Reading the interface of a minibinder for carbon monoxide dehydrogenase subunit G

The target is carbon monoxide dehydrogenase subunit G from Desulfoluna, possibly just one domain of it: MLDIAVLYNKYKFLGHEFLTWLWFTLENDPESLKDEEGMPVLLSVGNRIVLEVIRDESTVESVTIKGDNADLTEGIVAIRKGALVTEISLSYKKGDLGWTFTLKGENFNITGLKTPETPPVESGDETEGAVIDKLFLSREVVDLTGGLFRSFVRQRISETWKKETVPAIKRWLTA

The starting design is a 67-residue minibinder with four helices: MDFLSLFSKILNNESNLETLKKAYKGKKSPEEFKSRVKKKVLERTPPEERKEVDELIDEVFKKLFGL

A model of the two together, with the target as the first chain:
């Protein structure tokens, strides 16, 4: 049985492929996203996507897509030229709760995290609860992104990747 | 990023530290306050992470109150 921590460390170099696949999935089949328990994940692309290609010796060509309806054409052209998504802003919804954050592929850093508001604490010895609640609300995003990455890796090393996913991505890029 | 790295960032954020200082102000000893925070955090923490989270809380309170 694969140890989840070993799987994560072994494959974390795939972070930019993961984000590229994630963007493809969100644009083409968002309903397919599931957590590790098989429950739907309500995730959408936010206001920023960064794509980069590294040519050689630190030469980096970069495309930044901004706005609510980011121009998909610019990103698709970049991927055709060999770019990968290195940074993606995301919006995550769970019931009435909403998070926004930016995920970076290099080391899975989460930046700009906005958690759901915690209820005001009006009195007493319970005011530390706001910090504790914020901690565990933030953990939701770490657990979400880790689970999605583990699911991606399982697909990436399976026959499904070559037989189904790569062809689907190619169709997206040429449509 | 793993949970411990995110946990550390949140607890070492100046705004969150100020909230913890305000929660303590004038009410109980720092050790009693630390124990209450630990209880609340650790009861929601998976068992395999509890030792490292416990140590991180100790480090935060050492910075906050010199314990």
């Amino acid at each position: 049985m694969l140890d989840i921590a070993v799987l994560y460390n072994k494959y974390k170099f795939l972070g930019h492929e993961f984000l590229t696949w994630l963007w493809f999935t969100l644009e083409n089949d968002p309903e397919s996203l599931k957590d590790e328990e098989g429950m739907p994940v309500l995730l959408s692309v936010g206001n920023r996507i960064v794509l980069e290609v590294i040519r050689d010796e630190s030469t980096v060509e970069s495309v930044t897509i901004k706005g609510d309806n980011a121009d998909l054409t610019e990103g698709i052209v970049a991927i055709r030229k060999g770019a990968l998504v290195t940074e993606i802003s995301l919006s995550y919804k769970k019931g009435d709760l909403g998070w926004t954050f930016t995920l970076k592929g290099e080391n899975f850093n989460i930046t700009g995290l906005k958690t759901p508001e915690t209820p005001p604490v009006e009195s007493g010895d319970e005011t530390e609860g706001a910090v504790i609640d914020k901690l565990f609300l933030s953990r939701e995003v770490v657990d979400l992104t880790g689970g999605l990455f583990r699911s991606f890796v399982r697909q990436r090393i399976s026959e499904t990747w070559k037989k189904e996913t790569v062809p689907a991505i190619k169709r997206w890029l040429t449509a | 990023m793993d949970f411990l790295s995110l946990f550390s960032k949140i607890l070492n954020n100046e705004s969150n530290l100020e909230t913890l200082k305000k929660a303590y102000k004038g009410k109980k000893s720092p050790e009693e306050f630390k124990s209450r925070v630990k209880k609340k955090v650790l009861e929601r923490t998976p068992p395999e992470e509890r030792k490292e989270v416990d140590e991180l809380i100790d480090e935060v309170f050492k910075k906050l109150f010199g314990l």

The site centres on a target helix running from T127 to V142. It offers hydrophobic side chains (V131, I132, L135, F136, V142) among charged ones (E128, D133, K134, R139), with a strand at F108 to T111 nearby. Everything said here about binding, structures and outcomes alike, comes from computational prediction and not from measurement.

Each round edits the working design, meaning the best so far, and is compared with it. Edited positions always belong to the binder.

1. Does L11->A/A23->Y/K27->R/R36->K improve complementarity with the target? No, predicted binding is far worse. Binder A23 lies against target T127 and E128, where tyrosine may be too bulky, while binder K27 and R36 form salt bridges to target D125 and E128, respectively. The variant has no reliable bound structure, so its new contacts cannot be read. The starting design stays.

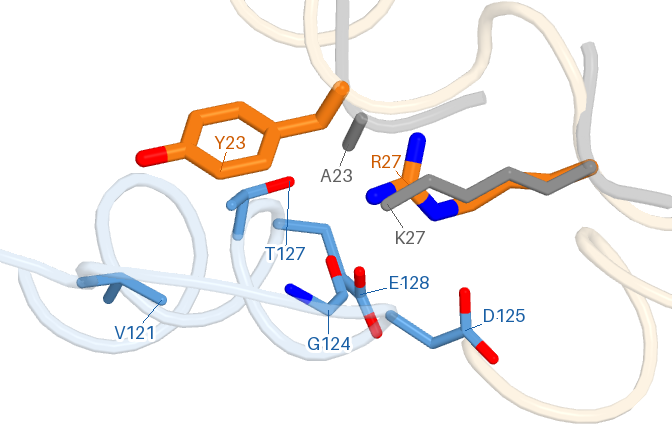
A23->Y/K27->R overlaid on the earlier pose near target D125, T127 and E128, with old side chains gray, new ones orange and target residues blue. Dashes in these pictures mark polar contacts in a single prediction; the text goes by what most predictions agree on, which may be fewer bonds.

2. What should F3->Y/L20->V/A23->N/E49->D do to complex formation? It is predicted to be strongly disfavoured, and the edits are dropped. Binder F3, in helix 1, rests on target L135 and R139, and binder E49 pairs with that same arginine. Aspartate keeps the charge but has less reach, which might strain the pairing. Without a dependable pose, that remains a guess.

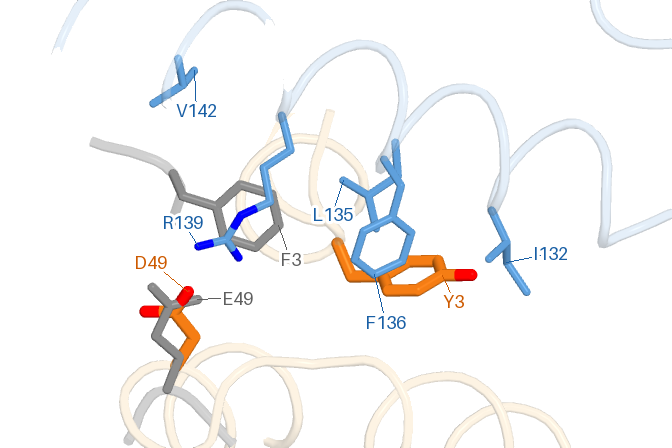
F3->Y/E49->D overlaid on the earlier pose near target L135, F136 and R139.

3. Is the L6->A/L20->W/K40->R/E49->D variant worth pursuing? No, it is expected to bind far worse. Binder L6 covers target S138 and V142, and L20, in helix 2, meets target E128 and V131. Shrinking one could leave a gap, and enlarging the other could cause crowding, but the modelled complex is too uncertain to show either.

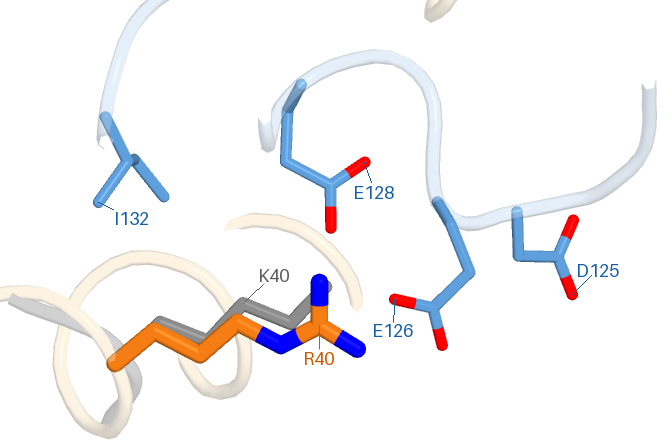
K40->R overlaid on the earlier pose near target E126, E128 and I132.

4. What does D2->P/L6->I/K40->T/R44->H do to binding? It severely impairs predicted binding, leaving no trustworthy pose. On binder helix 3, K40 bridges target E126 and E128, and R44 bridges D133. Threonine is short and neutral, and histidine is usually uncharged, so losing these pairings is a plausible cause.

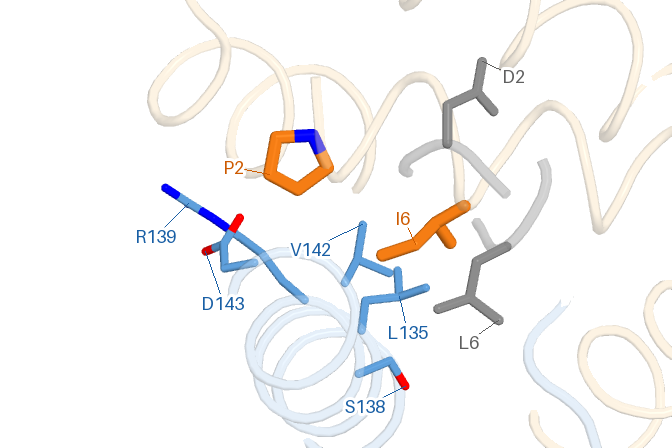
L6->I/D2->P near target S138, R139 and V142.

5. Does F3->L/L20->F/A23->V/K40->R make a better fit with the target? No, modelled binding worsens greatly, with no settled pose. Leucine offers target L135 and R139 less surface than binder F3 does, while positions 20 and 23 both grow beside target E128. Arginine keeps the charge of binder K40, though its broad tip may sit differently against target I132.

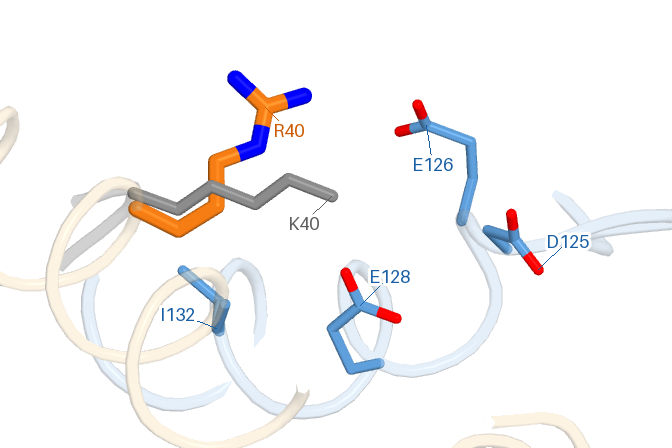
K40->R overlaid on the earlier pose near target E126, E128 and I132.

6. How should F3->L/I10->P/L20->V/P46->A affect complex formation? The prediction turns sharply against it. Binder I10 sits within helix 1, touching target L135 and S138. Proline lacks a backbone NH and tends to break helices, making it a natural suspect. The other edits all shrink contacting side chains, however, and no credible pose emerges to tell the causes apart.

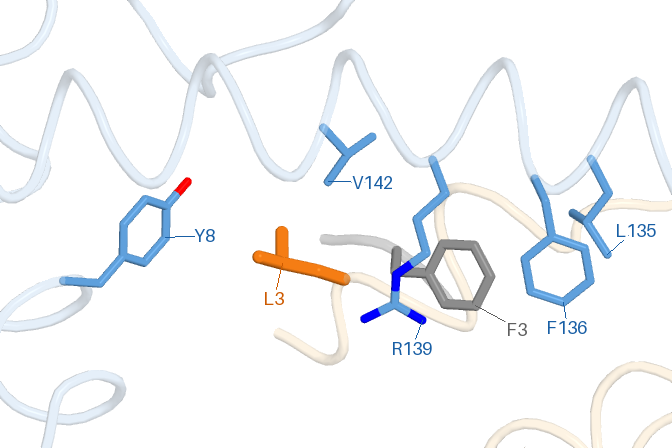
F3->L overlaid on the earlier pose near target L135, F136 and R139.

7. Is F3->W/F7->M/S8->A/A23->G worth taking further? Yes, it is predicted to bind better, and it becomes the working design. Binder W3 keeps the contacts with target L135 and R139 and extends to S138 and V142, as might be expected of a broader ring. Binder M7 still meets L135, now joined by L11. A8 has no lasting target contact, G23 only grazes the surface, and binder V37 loses its hold on target E128. Tryptophan is an appealing explanation, but all four edits arrive together.

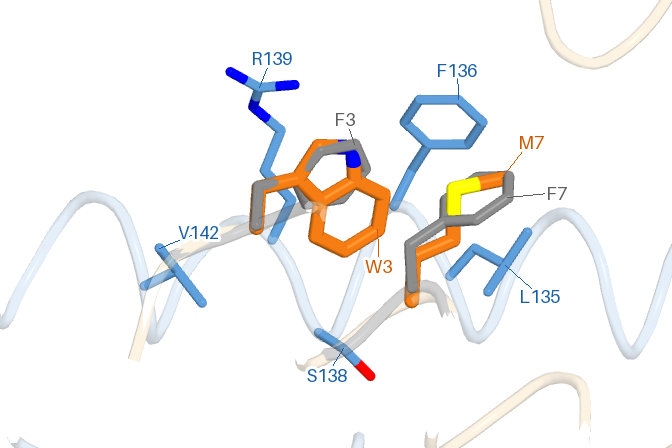
F3->W/F7->M near target L135, S138, R139 and V142.

8. What effect does L6->I/K9->M/K40->M/R44->I have on binding? It weakens computed binding drastically, so the round 7 design stays. Methionine and isoleucine could in principle cover target I132 and F136, as binder K40 and R44 do, but cannot form their salt bridges to E128 and D133. No reliable pose is found, and as in round 4, the missing charges may be why.

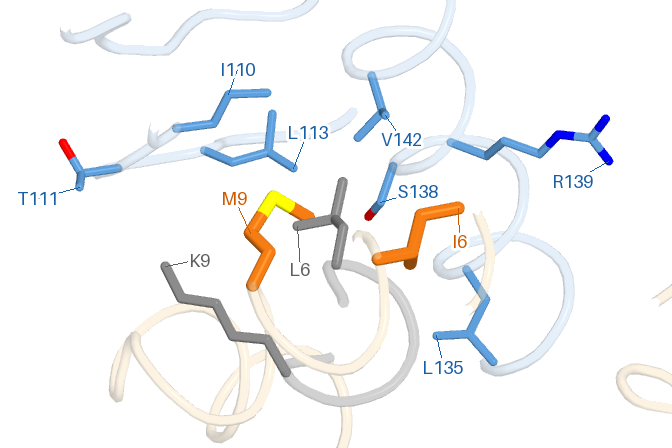
L6->I/K9->M near target I110, L113 and S138.

9. Does M1->E/N16->Q/F33->W/R36->L improve the match to the target? No, predicted binding is much poorer, and the pose is unresolved. Binder M1 makes backbone hydrogen bonds with target N107 and F108, which glutamate could in principle keep, though it might lie less well against N109. Leucine at binder position 36 cannot maintain the salt bridges to target D125 and E128.

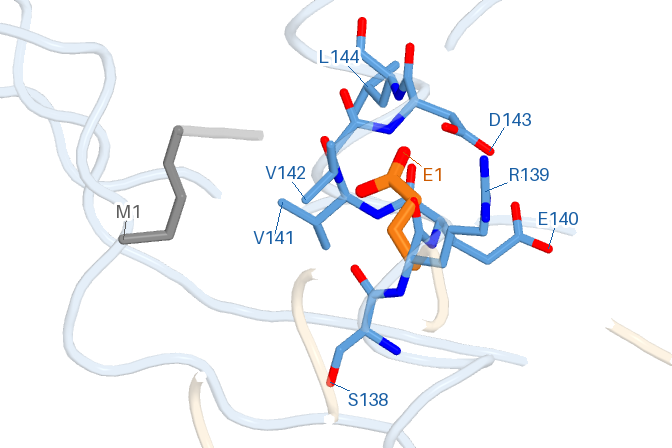
M1->E overlaid on the earlier pose near target R139, V142 and D143.

10. What outcome would you expect for complex formation from W3->V/N16->Y/F33->N/V41->F? It is predicted to be heavily disfavoured, with no convincing bound arrangement. Valine is probably too small to span target L135 to V142 as binder W3 does. Binder V41 already fits against target I132 and F136, where phenylalanine may lack room.

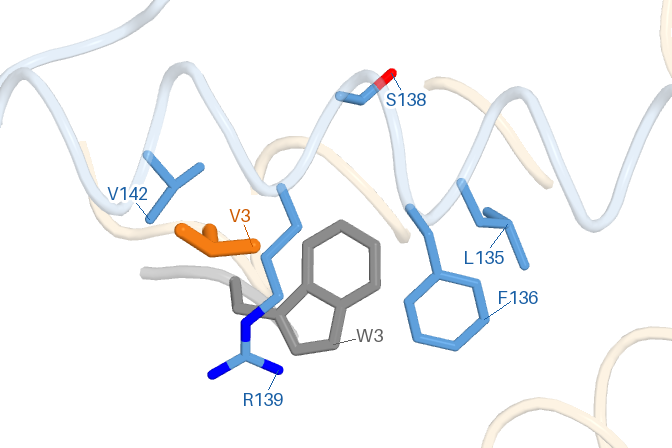
W3->V overlaid on the earlier pose near target L135, R139 and V142.

11. Is the Y24->K/K28->E/F33->Y/T45->A variant worth pursuing? Yes, it is expected to bind better, and it becomes the working design. Binder loop positions 24 and 28 make no sustained target contact before or after. Y33 rests on target E128 as F33 did, and position 45 still just brushes F136.

The shifts come elsewhere. Binder W3 gains a hydrogen bond to the backbone of target L135 and packing against F136, while giving up packing against S138. Binder M1 reaches target I110, and K27 loses its salt bridge to D125. The binder may have settled slightly differently, but contacts at the edited positions do not explain the gain.

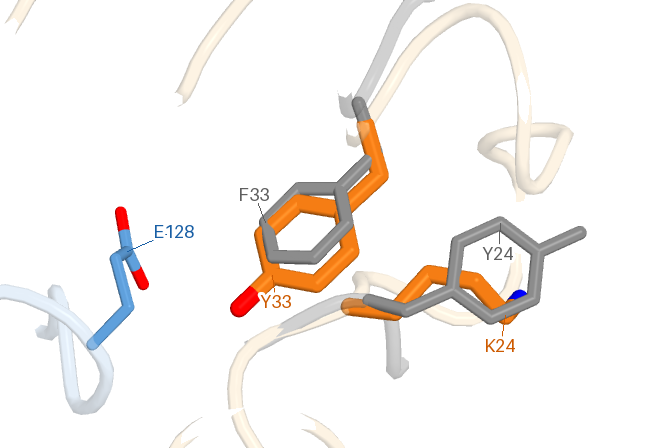
F33->Y/Y24->K with target E128.

12. What does W3->L/N16->F/T19->E/R44->K do to binding? It badly impairs predicted binding, and the round 11 design stays. Leucine cannot supply the hydrogen bonds that binder W3 makes with target L135 and S138, nor can phenylalanine replace the one from binder N16 to target K134. Glutamate at 19 also brings a charge beside target V131. With no secure pose, any of these could contribute.

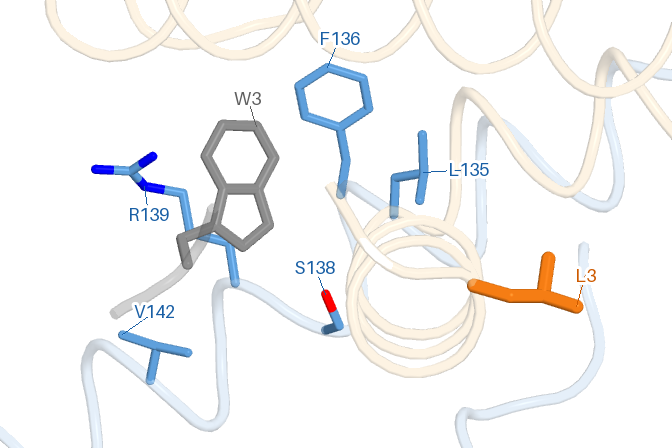
W3->L overlaid on the earlier pose near target L135, F136, S138 and R139.

13. Does D2->V/I10->R/K40->R/E49->M improve complementarity? No, computed binding deteriorates greatly, and no firm pose remains. Binder I10 lies against target K134 and L135, so arginine would put a positive charge beside a lysine and a hydrophobic patch. Methionine at 49 gives up the charge that pairs with target R139.

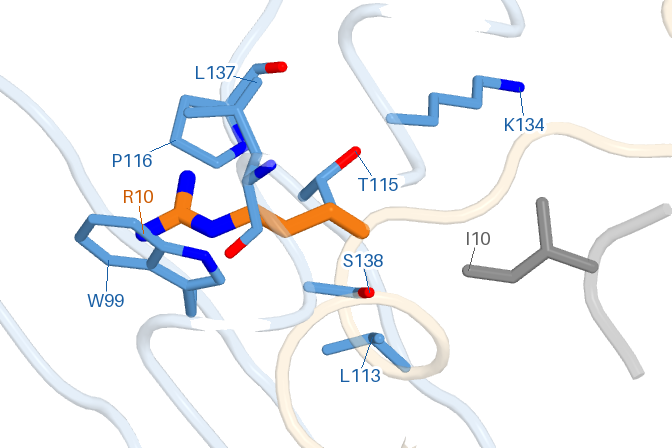
I10->R overlaid on the earlier pose near target L113, K134 and S138.

14. How should complex formation respond to N16->V/Y33->V/K40->R/R44->E? It is predicted to become far less favourable, without a dependable pose. Reversing the charge of binder R44 would face target D133 with another acid, probably turning attraction into repulsion. The valines also remove the polar partner of target K134 and the ring against E128.

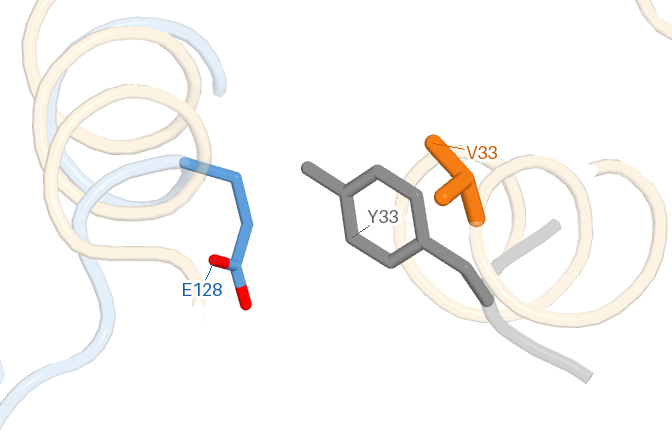
Y33->V overlaid on the earlier pose beside target E128.

15. Is M7->V/N16->Q/Y33->K/A45->F worth keeping? No, it is modelled to bind far worse. Valine may fall short of target L135, which binder M7 touches, and glutamine may overshoot the hydrogen bond to target K134. Lysine near target E128 sounds sensible, yet this combination yields no reliable pose, so the cause stays open.

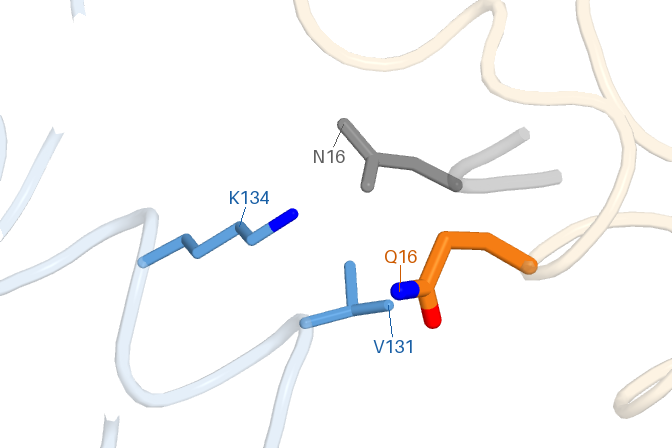
N16->Q overlaid on the earlier pose near target V131 and K134.

16. What does D2->S/L6->M/P46->F/L56->I do to binding? It leaves predicted binding about the same, so the edits are not adopted. Binder M6 keeps target L113 and trades S138 for I110, while F46 lies on target R139 as proline did. S2 still only skims V142, and I56 has no regular target contact. Binder M1 loses its hydrogen bond to target N107, and W3 its bond to S138. Small gains and losses may cancel.

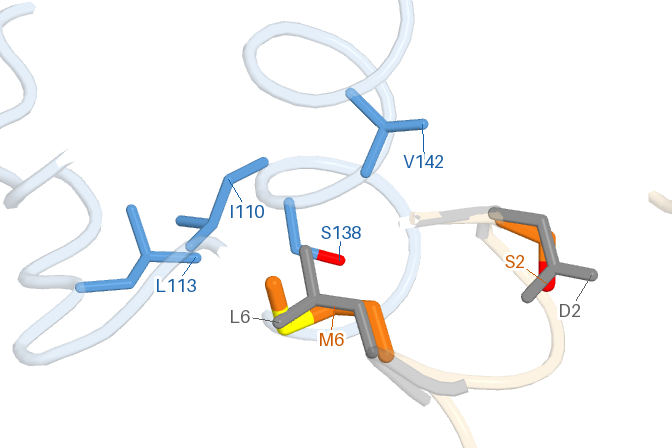
L6->M/D2->S near target I110, L113, S138 and V142.

The best design overall is that of round 11, which also carries the round 7 edits. It has a confidently modelled interface and is predicted to bind far better than the start: MDWLSLMAKILNNESNLETLKKGKKGKESPEEYKSRVKKKVLERAPPEERKEVDELIDEVFKKLFGL

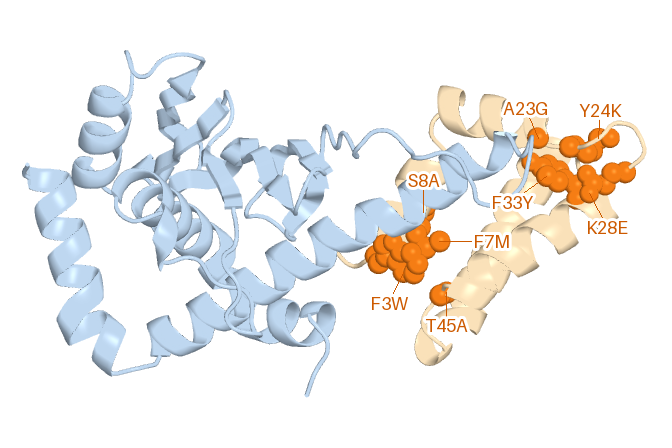
The whole final complex, with the target pale blue, the binder pale orange and side chains that differ from the start as orange spheres.

What does this target want from a binder? No edit is tested alone, so the advice is inferred from combinations. The predictions favour hydrophobic cover along the target helix: a large ring able to hydrogen-bond at binder position 3, as tryptophan is, with M7, I10 and L11 around target L135, and V41 against I132 and F136. Binder M1 adds backbone hydrogen bonds at the neighbouring strand, and polar N16 partners target K134.

They also favour matched charges, with binder R36 and K40 facing target E128, K40 also reaching E126, R44 facing D133, and E49 facing R139. An aromatic residue at binder position 33 and a very small one at 23 appear in both improved designs, while positions 2, 6, 46 and 56 show some tolerance.

The predictions discourage combinations that shrink position 3, enlarge 23 or 41, put proline or a charge at 10, or remove or reverse those paired charges. Even the conservative K40->R appears only in variants predicted to bind far worse, although its own share is unknown.